The surface we are looking at belongs to an EthD domain-containing protein from Pseudomonadota. Helices and strands meet here around a largely hydrophobic pocket, with polar and charged residues nearby, and a nanobody covers the site. Every structure and outcome you will see is computed, and nothing was measured.

Here is the target: MIKVVTLLFKKPGLSKDEFRDYYENHHCQLGEKYLAPHALRYVRRYPILAGDGADDPEFDVMMEVWFENYHAMESAMGEMTTETAQAELSEDEEKLFDRDRTQSFIVDECESDLDVAEAQRDQEEL

And here is the starting nanobody: QLQLVESGGGLVQPGGSLRLSCEASGFLYLLDLMAWYRQAPGKQRELVAFIFLLGGTRYADSVKGRFTISRDNAKNTVYLQMNSLRPEDTAIYYCAKGTIINFRLRDIYWGKGTPVTVSS

Folding the sequences together gives this model.
Amino acid sequence: MIKVVTLLFKKPGLSKDEFRDYYENHHCQLGEKYLAPHALRYVRRYPILAGDGADDPEFDVMMEVWFENYHAMESAMGEMTTETAQAELSEDEEKLFDRDRTQSFIVDECESDLDVAEAQRDQEEL
Amino acid sequence: QLQLVESGGGLVQPGGSLRLSCEASGFLYLLDLMAWYRQAPGKQRELVAFIFLLGGTRYADSVKGRFTISRDNAKNTVYLQMNSLRPEDTAIYYCAKGTIINFRLRDIYWGKGTPVTVSS
């Protein structure tokens, strides 16, 4: 499974509400158009601050796309890199994001098996 | 740091073949692709083909079935095999490297180009 993570920054001058409303009601539909045949998940994660705001994350949205394999990822990227797709995506991206700050990467995910860990804890007579 | 050096262009008759080479110096990463573009006189530069690091390929409709993009990881080189060439394939052919960031092909690096002429 391939997970592509993108850290996104809102364009200066947008409010957080304007940014989220446009992304969720307009821009994500463009992503859905090109991802739906290929992707397993398309997720936007908006930070919810749990303190007094002193430790705000630098990004405004963590966006994730999941693919079954590299072939599926490359198929989606191939559709997005057509001249027509790039023109359409560029227009919306320019309205919404601080593009110079955008970061994309693939993650090497390591996951614990908490069911096994819980079973091991139960056997320790604690 | 990244440099792209194209070679293999030239004059060829209709129906002929050419093989273009692009030698890359520098690292390529999983979100990178290598591409061939072309620009005919008086026209905009257009995508011909691209290849992802792990071997996925895509072609413009106008060249599908006639052109093949391939790579040699040992030589860090990308090839464009052009068969059944037509006069409309006449252009300067550019090697390019780009990175997919937020669904956009960005940070494109261009080679100097290699001219291809298909003429009787």

Numbering runs sequentially along each chain, with no antibody scheme. The binder's CDR1 lies against target Tyr70, Ser104 and Ile106, CDR2 follows the helical stretch from Tyr70 to Thr81, and CDR3 reaches between helices and strands. Each design is made from the best so far, which we call the incumbent.

We begin with I100W, in CDR3, where the isoleucine rests against target Met77. Predicted binding is essentially unchanged, and we keep the starting sequence. Tryptophan meets the same methionine, so its extra bulk finds no new partner. Elsewhere, binder Phe103 gains target Leu89, while binder Leu30 loses its contacts.

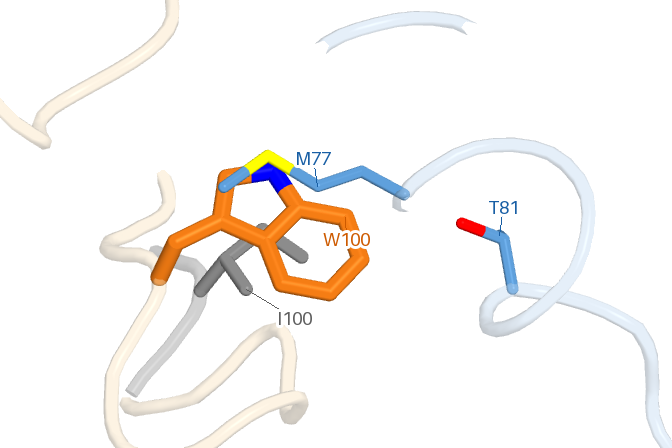
I100W beside target Met77 and Thr81, with the old side chain gray, the new one orange and target residues blue. Dashes in these pictures mark polar contacts in a single prediction; the description keeps to bonds found in a majority of the models.

G56K puts a side chain on a CDR2 glycine that only grazes target Glu74. The prediction comes out level, so glycine stays. Lysine lies against Glu74 and makes a backbone hydrogen bond to it, but the opposite charges form no salt bridge, which may be why little changes.

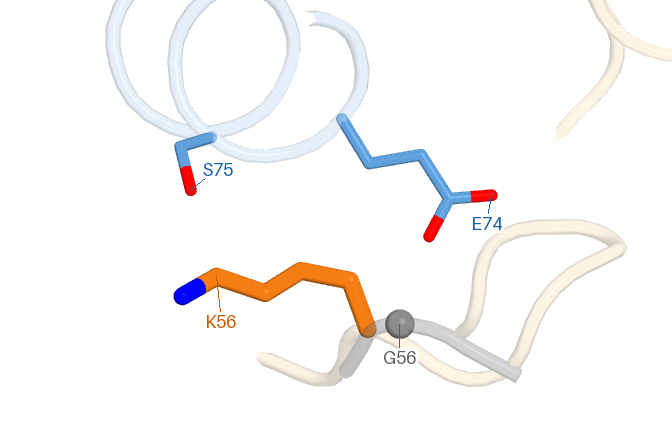
G56K with target Glu74 and Ser75.

Now consider F103V+R106Y, both in CDR3. Phe103 sits in the pocket among target Leu35, Tyr42, Met63, Val65 and Met80, while Arg106 hydrogen-bonds to the backbone of target Arg99. Predicted affinity falls sharply. The nanobody can no longer be placed reliably, so we have no new contacts to read. Valine may underfill the pocket, but either mutation could contribute.

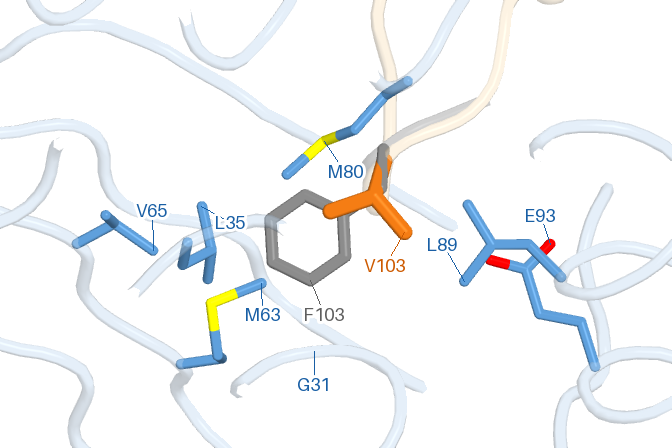
F103V among target residues including Leu35, Met63, Val65 and Met80.

Next door, N102I replaces an asparagine that touches target Leu8 and bonds through its backbone to target Ser104. Predicted binding is weaker, and the pose is too uncertain to interpret. One possibility is that a side chain branching close to the backbone suits this part of CDR3 poorly.

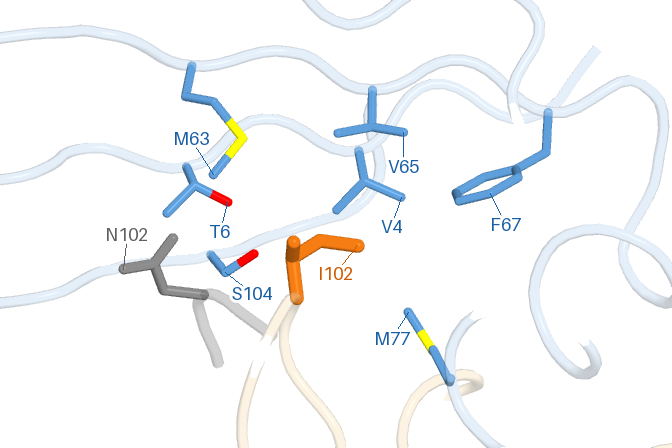
N102I near target Thr6, Met63 and Ser104.

F50N exchanges a CDR2 ring, which leans on target Thr81, for a small amide. This design comes out ahead in the prediction and becomes the incumbent. Asn50 scarcely reaches Thr81, while binder Phe103 picks up target Leu89. That contact also appeared in designs that made no headway, so a likelier explanation is that a smaller, polar neighbor suits the threonine.

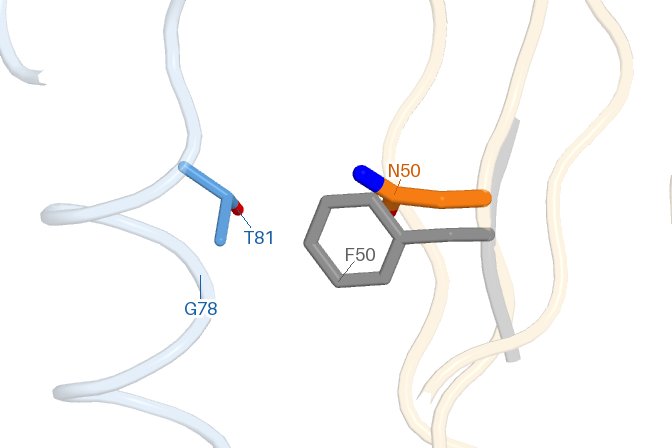
F50N beside target Gly78 and Thr81.

In CDR1, L31I alters a leucine that now touches target Met73 and Ile106. Predicted binding is much weaker. Isoleucine touches the same residues, so the contacts do not explain the loss, though moving the branch nearer the backbone might strain the loop.

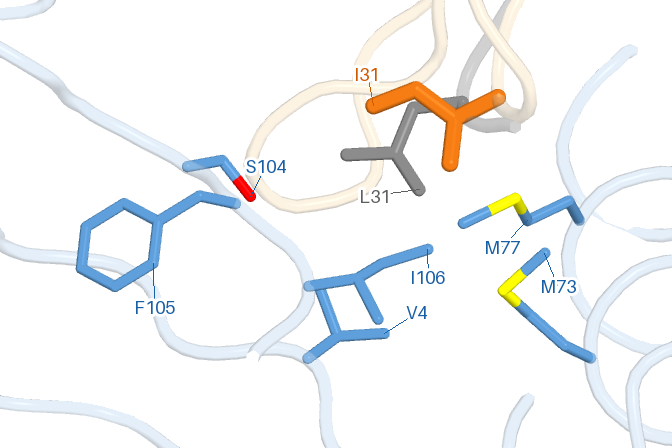
L31I with target Met73, Ser104 and Ile106.

L54D brings a charge to CDR2, where leucine lies against target Tyr70 and Glu74 and makes a backbone hydrogen bond to the latter. The design lands far behind in the prediction. Aspartate keeps the hydrogen bond, but loses the packing and sets its negative charge near Glu74. Repulsion and lost hydrophobic contact probably both count.

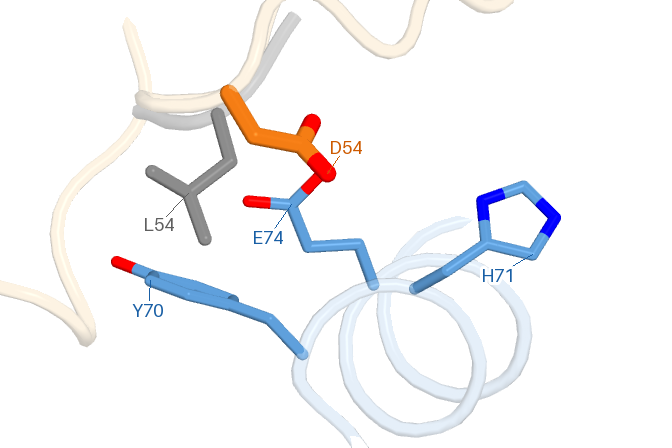
L54D facing target Tyr70, His71 and Glu74.

With L30F, we enlarge a CDR1 residue that contacts target Tyr70 and Ile106. Predicted affinity holds about steady, and Leu30 stays. The ring keeps both partners, with gains and losses scattered elsewhere in the interface. This patch seems to accept either hydrophobic side chain.

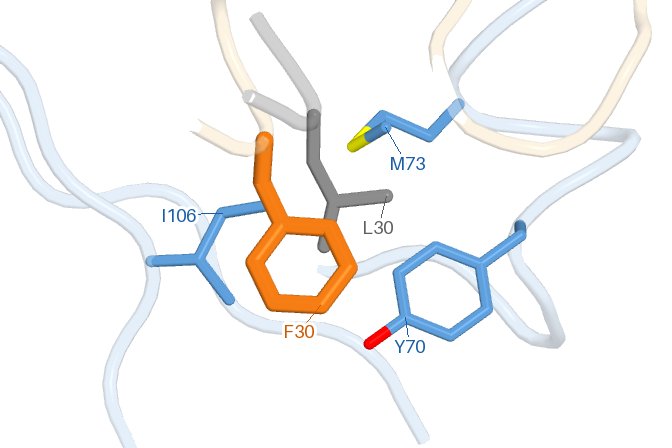
L30F alongside target Tyr70, Met73 and Ile106.

F103Y adds a hydroxyl to the CDR3 ring, which in the incumbent is surrounded by target Gly31, Leu35, Tyr42, Met63, Val65, Met80 and Leu89. Predicted affinity falls steeply, and no dependable pose emerges. Presumably the pocket has little room for the hydroxyl, or no partner to repay the cost of burying it.

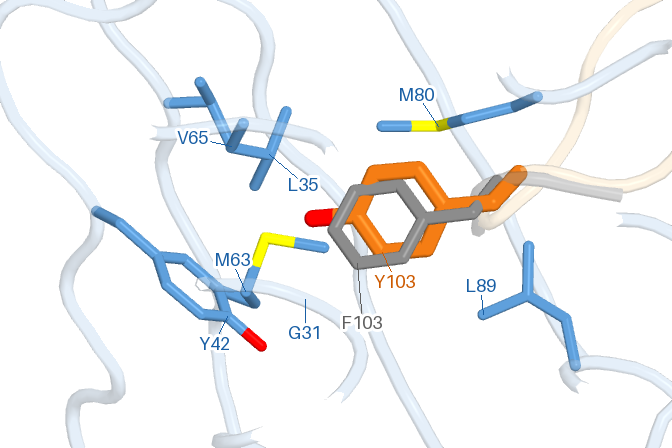
F103Y amid target residues including Gly31, Leu35, Tyr42 and Leu89.

F103K offers that same pocket a flexible, positively charged chain in place of the ring. Here predicted binding is far weaker, and the nanobody's placement is again uncertain. Burying a charge among leucines and methionines is costly, and lysine probably cannot reproduce the ring's broad packing.

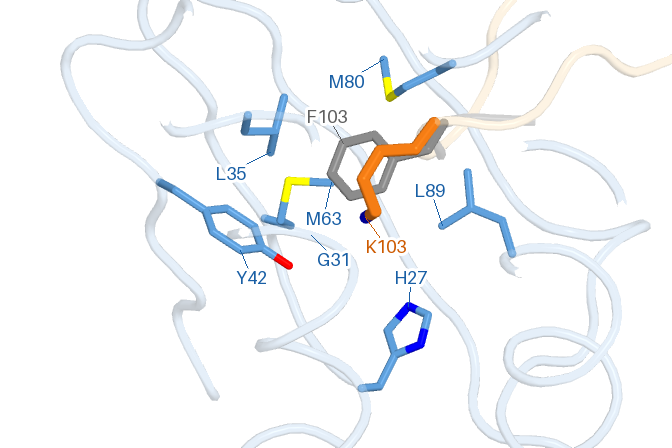
F103K with target Leu35, Tyr42, Met63 and Met80.

Back in CDR2, R58N shortens an arginine that lies on target Gly78 and hydrogen-bonds to its backbone. Predicted affinity rises, so the incumbent now carries F50N+R58N. Asparagine still touches Gly78, without the hydrogen bond, and binder Leu47 gains a backbone hydrogen bond to target Glu83. The shorter side chain may let this face of the nanobody settle more comfortably.

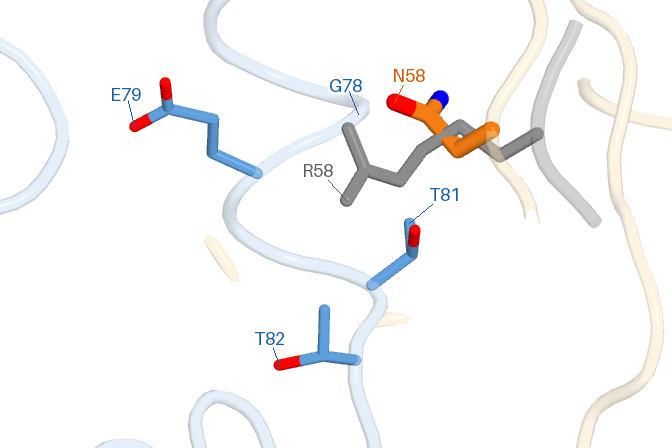
R58N near target Gly78, Glu79 and Thr81.

L54Y+G56V changes two nearby CDR2 residues. Leu54 rests on target Tyr70 and Glu74, and both it and Gly56 bond to Glu74 through their backbones. Predicted binding is stronger, and both mutations join the incumbent. Tyr54 preserves the leucine's contacts, while Val56 keeps its hydrogen bond and adds packing against target His71 and Glu74. Binder Leu53 also gains a backbone bond to Glu74, and binder Ile101 reaches target Ser104. Fuller coverage of the helix is a plausible reason, though we cannot credit either mutation alone.

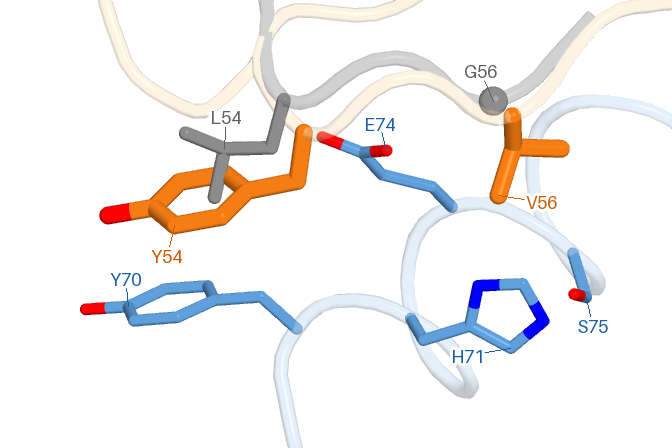
L54Y+G56V along target Tyr70, His71, Glu74 and Ser75.

N102T takes us to the CDR3 asparagine, whose partner at this point is target Leu8. The design comes out behind in the prediction. Threonine contacts target Thr6 and Met63 instead, while binder Gly55 and Val56 lose their backbone bonds to target Glu74. Threonine and isoleucine both branch at the beta carbon, which suggests that shape matters here, even when polarity is kept.

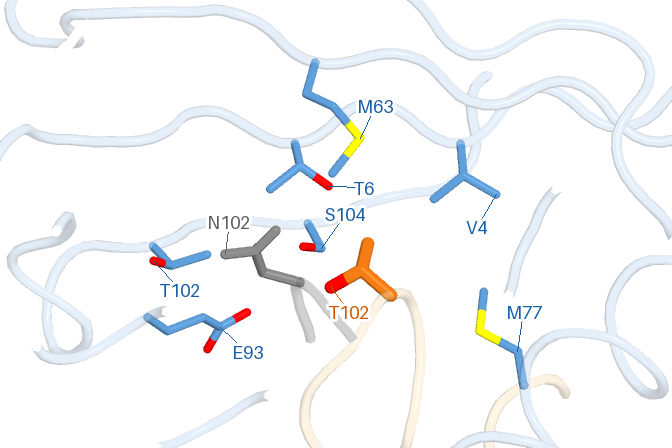
Binder mutation N102T with target Thr6, Met63 and Ser104.

In F103I+R106A, we replace the ring in the pocket and the arginine bonded to the backbone of target Arg99. The result is a large fall in predicted affinity. Ile103 retains target Met80 and Leu89 but loses Gly31, Leu35, Tyr42 and Met63, along with the backbone bond to Gln86. Ala106 makes no lasting contact. An underfilled pocket would fit the other results at 103, although the arginine's share is unknown.

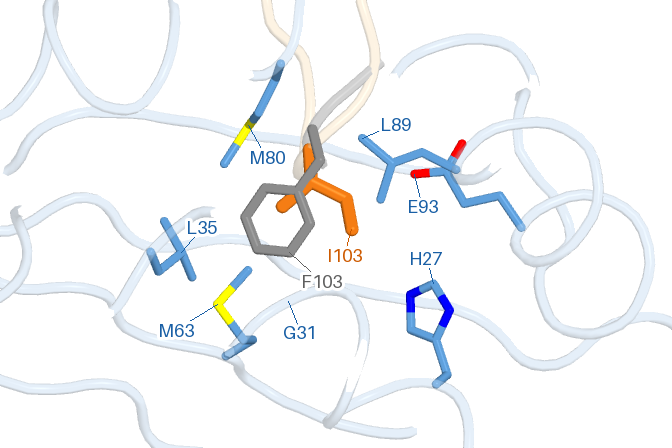
F103I among target Leu35, Met63, Met80 and Leu89.

L33P puts proline in CDR1, at a leucine that just brushes target Thr81. Predicted binding hardly moves, and the incumbent stands. Proline has no consistent partner. CDR3 gains some contacts as binder Leu30 and Leu31 lose others, and these shifts may cancel.

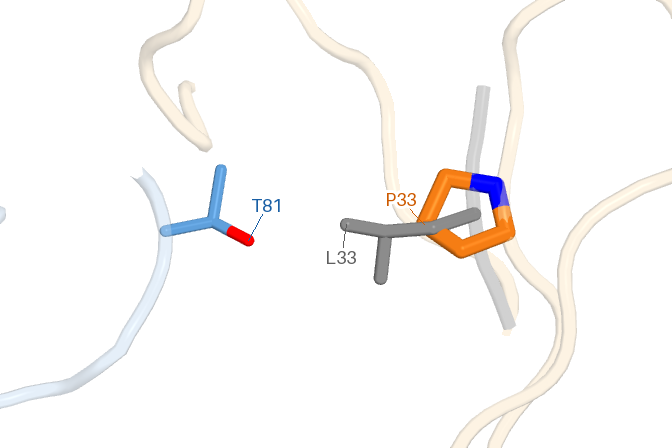
L33P beside target Thr81.

F52G+R104G removes a side chain from each of CDR2 and CDR3. Phe52 covers target Glu74, Met77 and Gly78, while Arg104 lies along target Leu89, hydrogen-bonds to Ser90 and forms a salt bridge with Glu93, albeit near the like charge of Arg99. Predicted binding is weaker. Both glycines merely skim the target, and binder Phe103 loses target Gly31 and Leu89. Lost contacts and looser loops could explain this, but we cannot separate the two mutations.

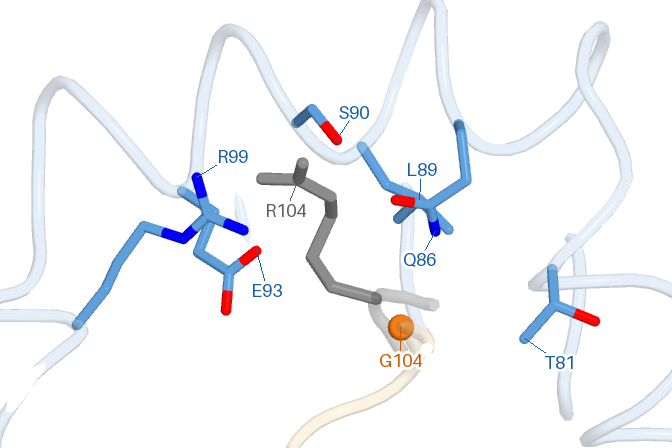
R104G with target Leu89, Ser90, Glu93 and Arg99.

That leaves F50N+L54Y+G56V+R58N as the best design overall. It comes out far ahead of the start in the prediction, with moderate confidence in the modelled interface, and all its mutations lie in CDR2.

Here is its sequence: QLQLVESGGGLVQPGGSLRLSCEASGFLYLLDLMAWYRQAPGKQRELVANIFLYGVTNYADSVKGRFTISRDNAKNTVYLQMNSLRPEDTAIYYCAKGTIINFRLRDIYWGKGTPVTVSS

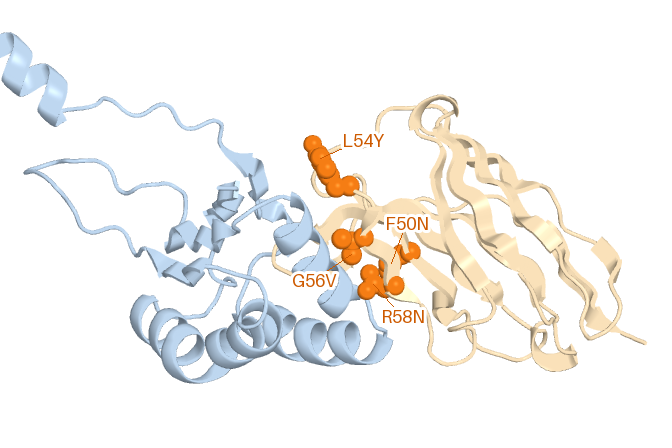
The final complex, with the target pale blue, the binder pale orange and side chains that differ from the start as orange spheres.

So what does this target want from a binder? The predictions favor phenylalanine at binder position 103, filling the hydrophobic pocket, with asparagine beside it at 102 and leucine at 31. They are consistent with keeping Phe52 on the helix, Arg104 by target Glu93 and Arg106 by target Arg99, though these were changed only in pairs. Along CDR2, they favor small polar residues at 50 and 58, facing target Thr81 and Gly78, and in the final model Asn50 hydrogen-bonds to that threonine. They also favor tyrosine at 54 together with valine at 56, covering target Tyr70 and His71 while the loop's backbone bonds to Glu74.

Binder positions 30, 33 and 100 tolerate the replacements tried, without predicted gain. What the predictions tell us to avoid is a negative charge at 54, beta-branched side chains at 31 and 102, stripping 52 and 104 to glycine together, and a hydroxyl, a charge or probably a smaller side chain at 103.